# Designing a nanobody against a winged helix-turn-helix protein

An aspartate stands out on a helix of the target, a negative charge beside a stretch of small, largely nonpolar side chains. The target is a winged helix-turn-helix domain-containing protein from Planctomycetota, possibly just one domain of it, and the binder is a nanobody.

Target sequence: MTTATSTDSATFEMISRIGETAGAIWATLQVDGPMSLSRLVKQIGLPRDQVMQAIGWLAREDKLAFEDNGRNRLVCLREAT

Starting nanobody: QLQLVETGGGLVKPGGSLRLSCVVSGFPLRYLIFAWVRQAPGKELEWVSTIRPLFNRIYYEDSVRGRFTISTDNAKNTLYLQMSSLKPEDTAVYYCARRRGFIPGSISGLGPWGQGTQVTVSS

Structure prediction before any mutation:
């Protein structure tokens, strides 16, 4: 037994959780439209750190836009063309 | 867009069983939160059950706990409510709805809704 095996299992679990959380975020924005980050975290109902990790994943995949409406930054889906 | 259609209602004797189906179209249901609610004749809407499929979080109103089971089939994009040990007080129109936000027992923040399916428990 080595620490590499434990690390691989932990890595797989975290990557899977990020992917699932990203799916939930994507679905929420698709159905409900743009919203503030704080409202999104509340609607998703998962730990903020977990939501932020998934937002980073979606942003890296070029799926998000961030728009400032003066008081709040809104998280939006980038529209496909 | 997101649409929900309930089926499976009917007439059943007390102590009987019935399975309601809610076919979800327009979006994969596994990423969203869903609820069953019901409305008995002359009464207000009553929350029955909530499911968050992605994380397998399931909640029931106290009067149905142990008798009703909410579940999903992701391949068919369908939500189910298995009802057992049915009582006359379970008589109602049953609705499935998408839940916005995660307040499992609330009837606020629901929509879109299905059109409902009648369940009648009578001798």
């Amino acid at each position: 037994m080595t620490t590499a095996t434990s690390t691989d299992s932990a890595t797989f679990e975290m990557i899977s959780r990020i992917g699932e959380t990203a799916g939930a975020i994507w679905a929420t924005l698709q159905v409900d439209g743009p919203m503030s980050l704080s409202r999104l975290v509340k609607q998703i109902g998962l730990p903020r750190d977990q939501v932020m990790q998934a937002i980073g994943w979606l942003a890296r995949e070029d799926k998000l836009a961030f728009e400032d409406n003066g008081r709040n930054r809104l998280v939006c889906l980038r529209e496909a063309t | 867009q997101l649409q929900l259609v309930e089926t499976g209602g009917g007439l059943v004797k007390p102590g009987g069983s019935l399975r309601l189906s809610c076919v979800v179209s327009g979006f994969p249901l596994r990423y969203l939160i869903f609820a069953w609610v019901r409305q008995a004749p002359g009464k207000e809407l009553e929350w029955v059950s909530t499911i968050r499929p992605l994380f397998n979080r399931i909640y029931y109103e106290d009067s149905v706990r142990g008798r009703f089971t909410i579940s999903t089939d992701n391949a068919k994009n369908t939500l189910y409510l298995q009802m057992s040990s049915l009582k006359p007080e379970d008589t109602a129109v049953y609705y499935c709805a998408r839940r916005r936000g995660f307040i499992p027992g609330s009837i606020s923040g629901l929509g879109p809704w299905g059109q409902g399916t009648q369940v009648t428990v009578s001798s």

Every verdict on binding here comes from scoring the interface of a predicted structure, so neither structures nor outcomes are measured. Residues are numbered sequentially along each chain, without an antibody numbering scheme. Each candidate makes replacements in the template, the best nanobody so far, and is compared with it.

1. What does R52W do in CDR2? Result: The candidate ranks lower. Binder R52 hydrogen-bonds to the backbone of target I44, and losing that bond may be the cost. The tryptophan version has no reliable placement on the target, so its contacts are unknown.

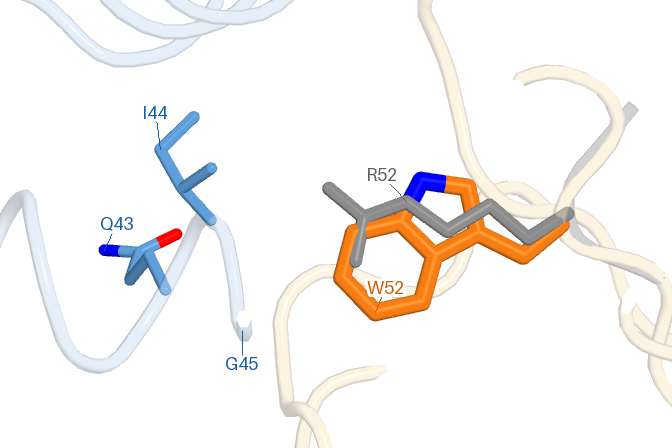
R52W overlaid on the template's pose, with the old side chain gray, the new one orange and target Q43, I44 and G45 blue. Here and below, any dashes link polar atoms that lie close in one sampled model; some don't hold up in repeat predictions, and the text doesn't count them.

2. How do F27L and Y31S in CDR1 fare with R57K in CDR2? Result: This combination is predicted to bind worse. In the template, F27 lies against target W26, A27, Q30 and V31, Y31 covers target G23, A24 and A27, and R57 only grazes target G45. Removing both rings plausibly leaves the helix less covered, but the new pose is uncertain and no replacement can be singled out.

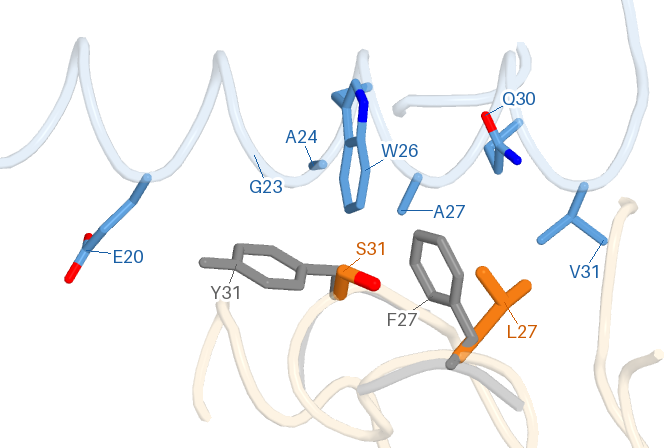
F27L and Y31S overlaid on the template's pose, near target G23, A24, W26, A27 and V31.

3. What comes of adding a hydroxyl in CDR2 with F55Y? Result: The rank is about the same, and the template stays. Binder F55 rests on target L46. Tyrosine keeps an aromatic ring and might do likewise, though the model cannot place it with confidence.

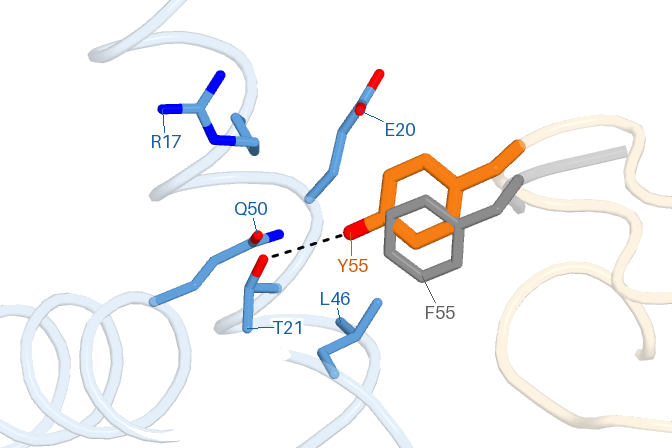
F55Y beside target E20, T21 and L46.

4. How does R98H in CDR3 affect the complex? Result: It is predicted to destabilize it. Binder R98 leans on target V31 and forms a salt bridge with target D32. No dependable pose emerges, but histidine, shorter and mostly neutral, would probably give up that charge pairing.

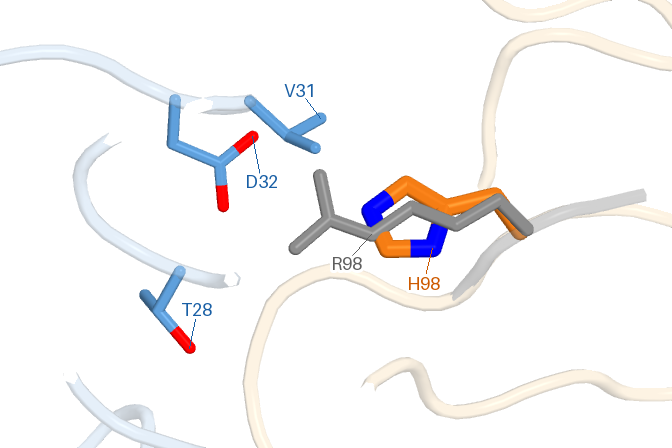
R98H with target T28, V31 and D32.

5. What if L54W in CDR2 joins R98N and F102E in CDR3? Result: The candidate is inferior by the score. Template L54 contacts target E20, R98 pairs with target D32, and F102 brushes target Q43. Added bulk, a lost salt bridge or a new negative charge could each matter, and the unresolved pose cannot separate them.

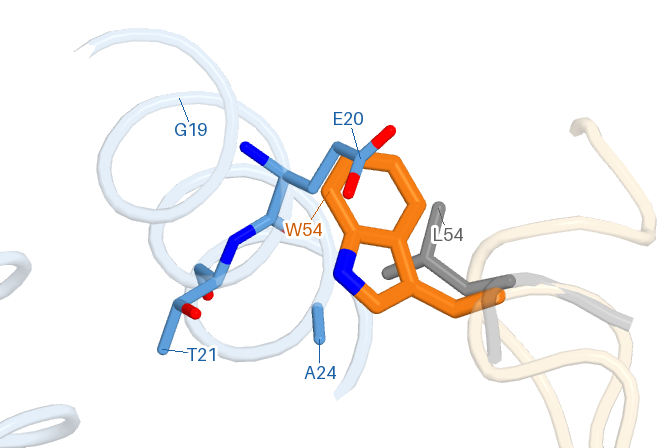
L54W overlaid on the template's pose, near target G19, E20, T21 and A24.

6. What follows from F27K in CDR1? Result: Binding is predicted to be worse. The phenylalanine ring sits on a largely nonpolar patch that includes target W26, A27 and V31. A charged lysine presumably suits this surface poorly, although its position is uncertain.

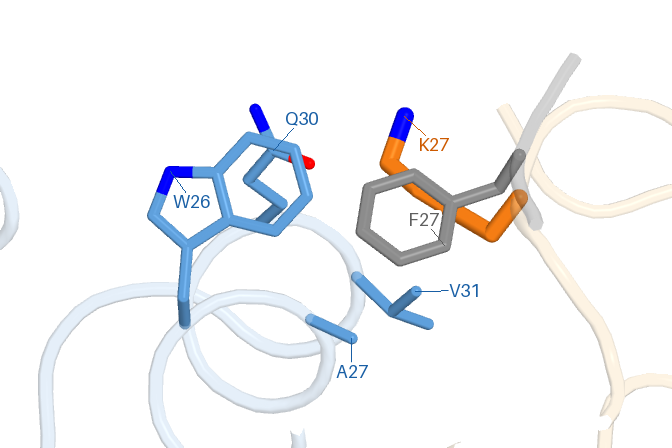
F27K beside target W26, A27, Q30 and V31.

7. Where does R100H in CDR3 rank? Result: It is roughly level with the template, which is kept. Binder R100 lies against target D32 and Q43 and forms a salt bridge with the aspartate. Histidine hydrogen-bonds to D32 instead, suggesting that a polar contact can stand in for the charge here.

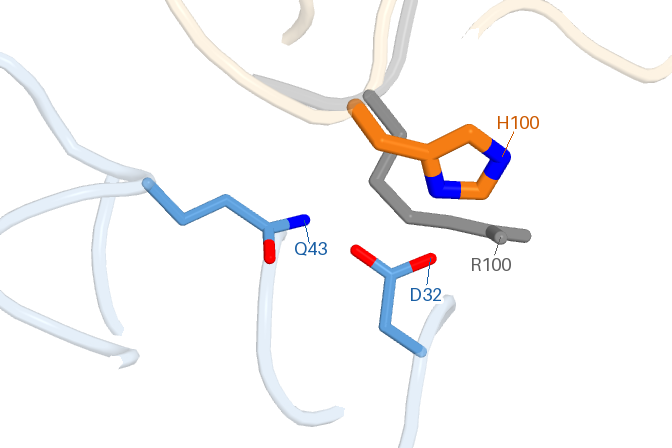
R100H with target D32 and Q43.

8. What happens when G101F adds a ring to CDR3? Result: The candidate is predicted to bind far better and becomes the template. Glycine scarcely reaches target Q43, whereas phenylalanine packs against target K42 and Q43, probably using the nonpolar stems of these long polar side chains. Elsewhere, binder L54 gains contact with target A24, and binder R100 loses its packing against target D32.

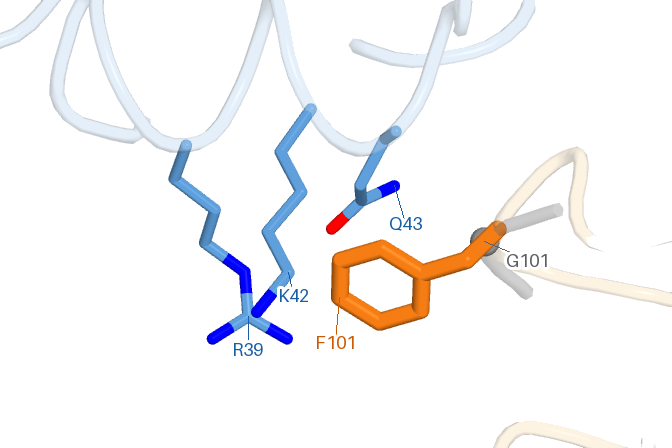
G101F beside target R39, K42 and Q43.

9. How do F27A, L54V and F102N, one in each CDR, act together? Result: The candidate ranks higher, and all three are carried forward. Binder A27 gives up the ring's broad contact and only skims target V31, while V54 keeps target E20 but loses target A24. Binder N102 hydrogen-bonds to the backbone of target G45, replacing a backbone-to-backbone bond between F102 and target Q43.

Neighboring binder residues also shift. Framework L2 meets target V31 as L32 leaves it, P28 meets target W26, and Y31 trades target W26 and A27 for A24. The gain may reflect this resettling, and no single replacement can take the credit.

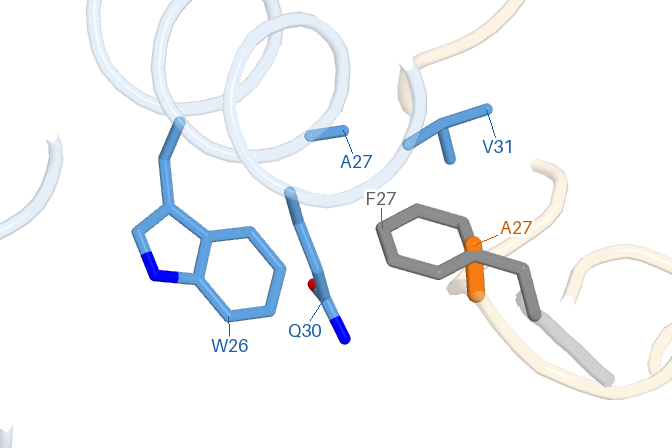
F27A with target W26, A27, Q30 and V31.

10. What is the effect of G26Q in CDR1 with R52H and F55E in CDR2? Result: The set is predicted to destabilize the complex greatly. Template G26 hardly meets target Q30, but R52 bonds to the backbone of target I44 and F55 rests on target E20 and L46. A glutamate facing E20 could be repelled, though with several replacements and no trustworthy pose this is conjecture.

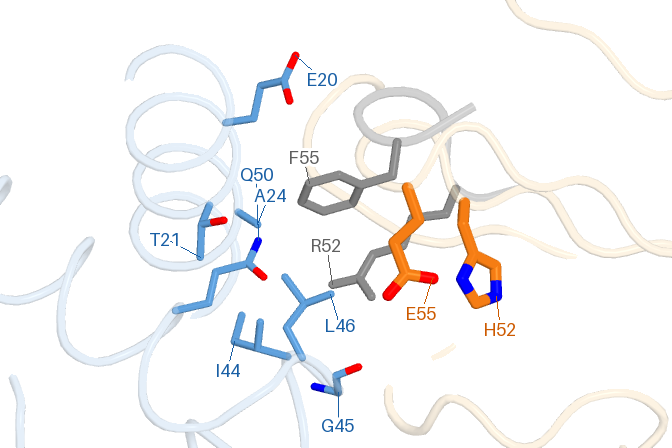
R52H and F55E overlaid on the template's pose, near target E20, I44 and L46.

11. How does the nanobody respond to Y31F and L32Y in CDR1 plus R100L in CDR3? Result: It ranks far lower. In the template, Y31 covers target G23 and A24, L32 sits on target A27, and R100 lightly touches target D32 and Q43. The candidate cannot be placed reliably, leaving the lost hydroxyl, larger side chain and lost charge all possible causes.

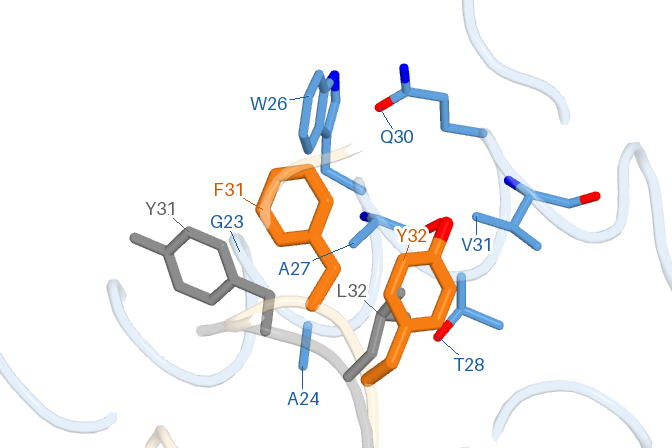
Y31F and L32Y overlaid on the template's pose, near target G23, A24, A27 and V31.

12. What does R100L do alone? Result: It is far inferior by the score. Where arginine only grazes target D32 and Q43, leucine packs against Q43, and binder Y31 regains target A27. These contacts do not explain the drop. Since histidine is tolerated on an earlier template, this spot near the aspartate may need a polar group.

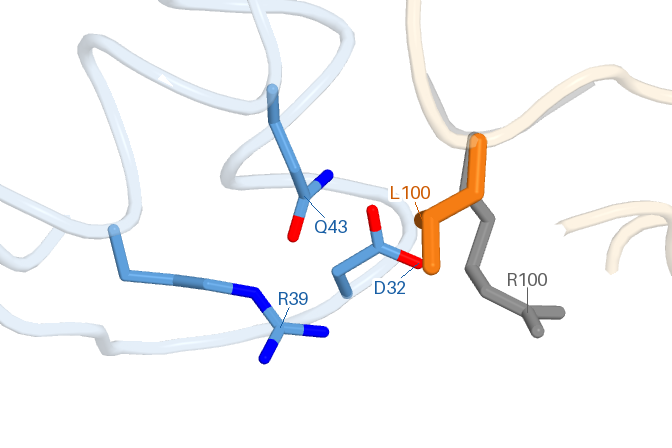
R100L beside target D32, R39 and Q43.

13. How does N102T in CDR3 compare? Result: The candidate is predicted to bind worse. Asparagine's hydrogen bond to the backbone of target G45 disappears, and threonine makes only glancing contact with target I44 and G45. Its shorter, branched side chain may lack the reach.

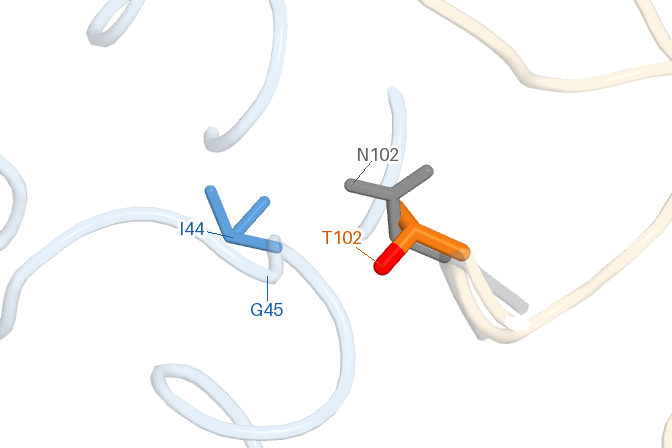
N102T with target I44 and G45.

14. What does R52I bring to CDR2? Result: A large destabilization of the complex is predicted. The isoleucine side chain cannot reproduce arginine's hydrogen bond to the backbone of target I44, and it may offer too little packing in return. The pose is too uncertain to confirm this.

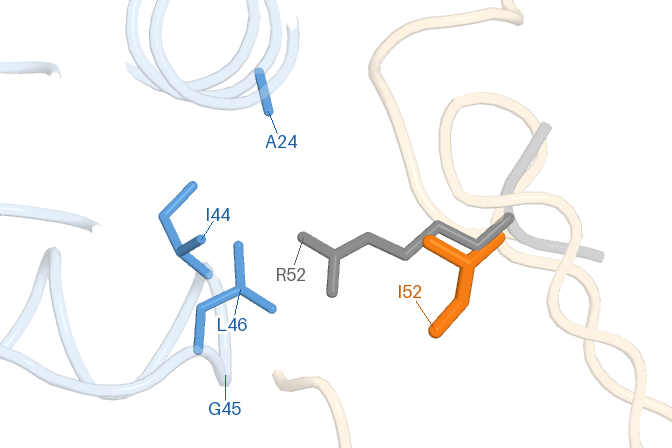
R52I near target A24, I44, G45 and L46.

15. What happens when L32I moves a side-chain branch in CDR1? Result: The candidate ranks far lower. Leucine packs against target A27, while isoleucine only brushes target A27 and V31. The two are similarly hydrophobic, so shape is the likelier cause.

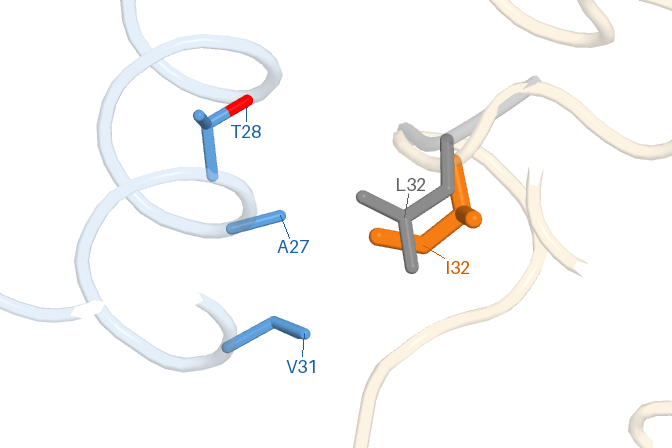
L32I beside target A27, T28 and V31.

16. How does R52W fare on the present template? Result: It is predicted to stabilize the complex and is carried forward. Arginine's bond to the backbone of target I44 gives way to packing of the broad indole ring against target A24, I44 and L46, a nonpolar cluster. Binder F55 also gains target T21. The same replacement ranks lower in candidate 1, so its benefit appears to depend on the replacements adopted since.

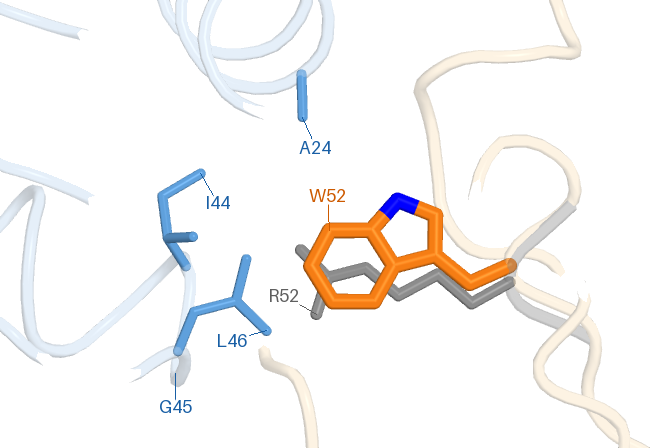
R52W with target A24, I44, G45 and L46.

17. What comes of R100K in CDR3? Result: Predicted binding is essentially unchanged, and the template keeps arginine. Lysine packs against target Q43, which arginine merely skims, but brings its positive charge near target R39. The two effects may cancel.

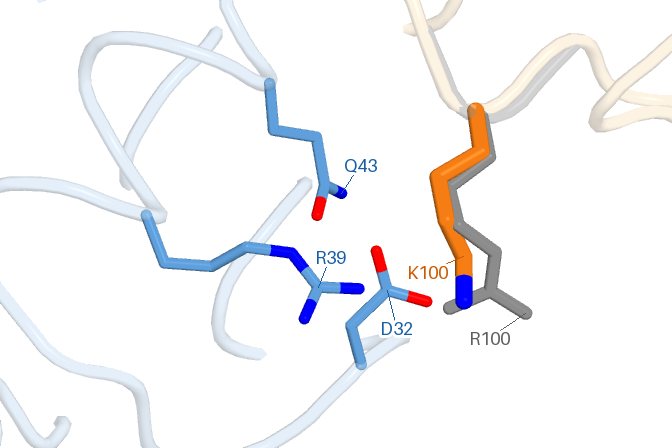
R100K near target D32, R39 and Q43.

18. What does L32I do with binder W52 in place? Result: The candidate is far inferior by the score. Both leucine and isoleucine rest on target A27 this time, while binder F55 loses target T21. The contacts hardly account for so large a fall; branching next to the backbone may disturb the loop.

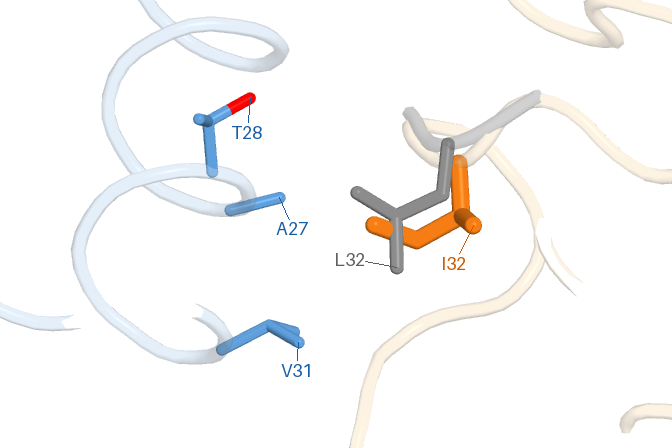
L32I with target A27, T28 and V31.

19. How do Y31N, F55W and R100K, spread across the CDRs, combine? Result: They are predicted to make the nanobody bind far worse. Template Y31 covers target G23, A24 and A27, F55 contacts target E20, T21 and L46, and R100 grazes target D32 and Q43. No credible pose is found. Because R100K alone is neutral, suspicion falls on the ring lost at position 31, the ring enlarged at 55, or both.

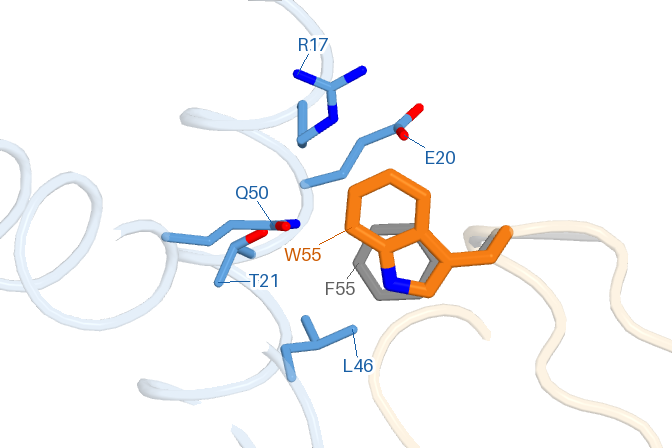
F55W beside target E20, T21 and L46.

The best design overall is candidate 16, which carries F27A, R52W, L54V, G101F and F102N. It ranks far higher than the start, and its interface is predicted with moderate confidence.

Final nanobody: QLQLVETGGGLVKPGGSLRLSCVVSGAPLRYLIFAWVRQAPGKELEWVSTIWPVFNRIYYEDSVRGRFTISTDNAKNTLYLQMSSLKPEDTAVYYCARRRFNIPGSISGLGPWGQGTQVTVSS

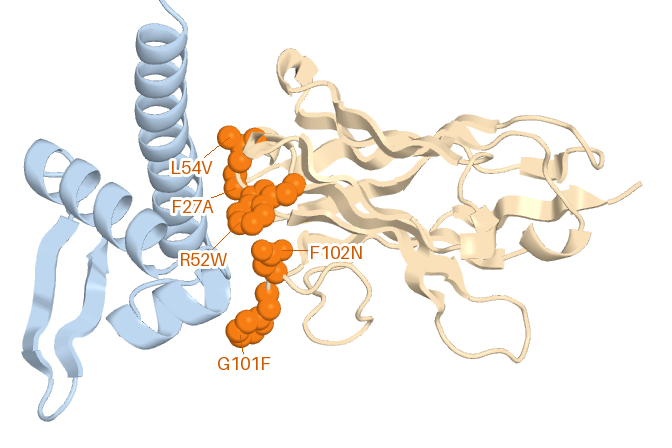
The final complex, with the target pale blue, the binder pale orange and side chains that differ from the start as orange spheres.

Against this target, the predictions favor aromatic packing supported by well-placed polar groups. The clearest gain is phenylalanine at binder position 101, against target Q43. Tryptophan at 52 suits target A24, I44 and L46, though only on the later template. Binder Y31 and L32 cover the helix around target A27, with framework L2 on target V31. Binder V54 and F55 meet target E20, and F55 extends to target T21 and L46. Alanine at binder position 27 is favored as part of a combination.

For polar contacts, the predictions favor arginine at binder position 98 for the salt bridge to target D32, asparagine at 102 for the backbone of target G45, and arginine, lysine or histidine at 100. They argue against lysine at 27, isoleucine at 32 or 52, histidine at 98, leucine at 100 and threonine at 102. Removing the ring at 31 or 55 also looks unfavorable, although that evidence comes only from combined replacements.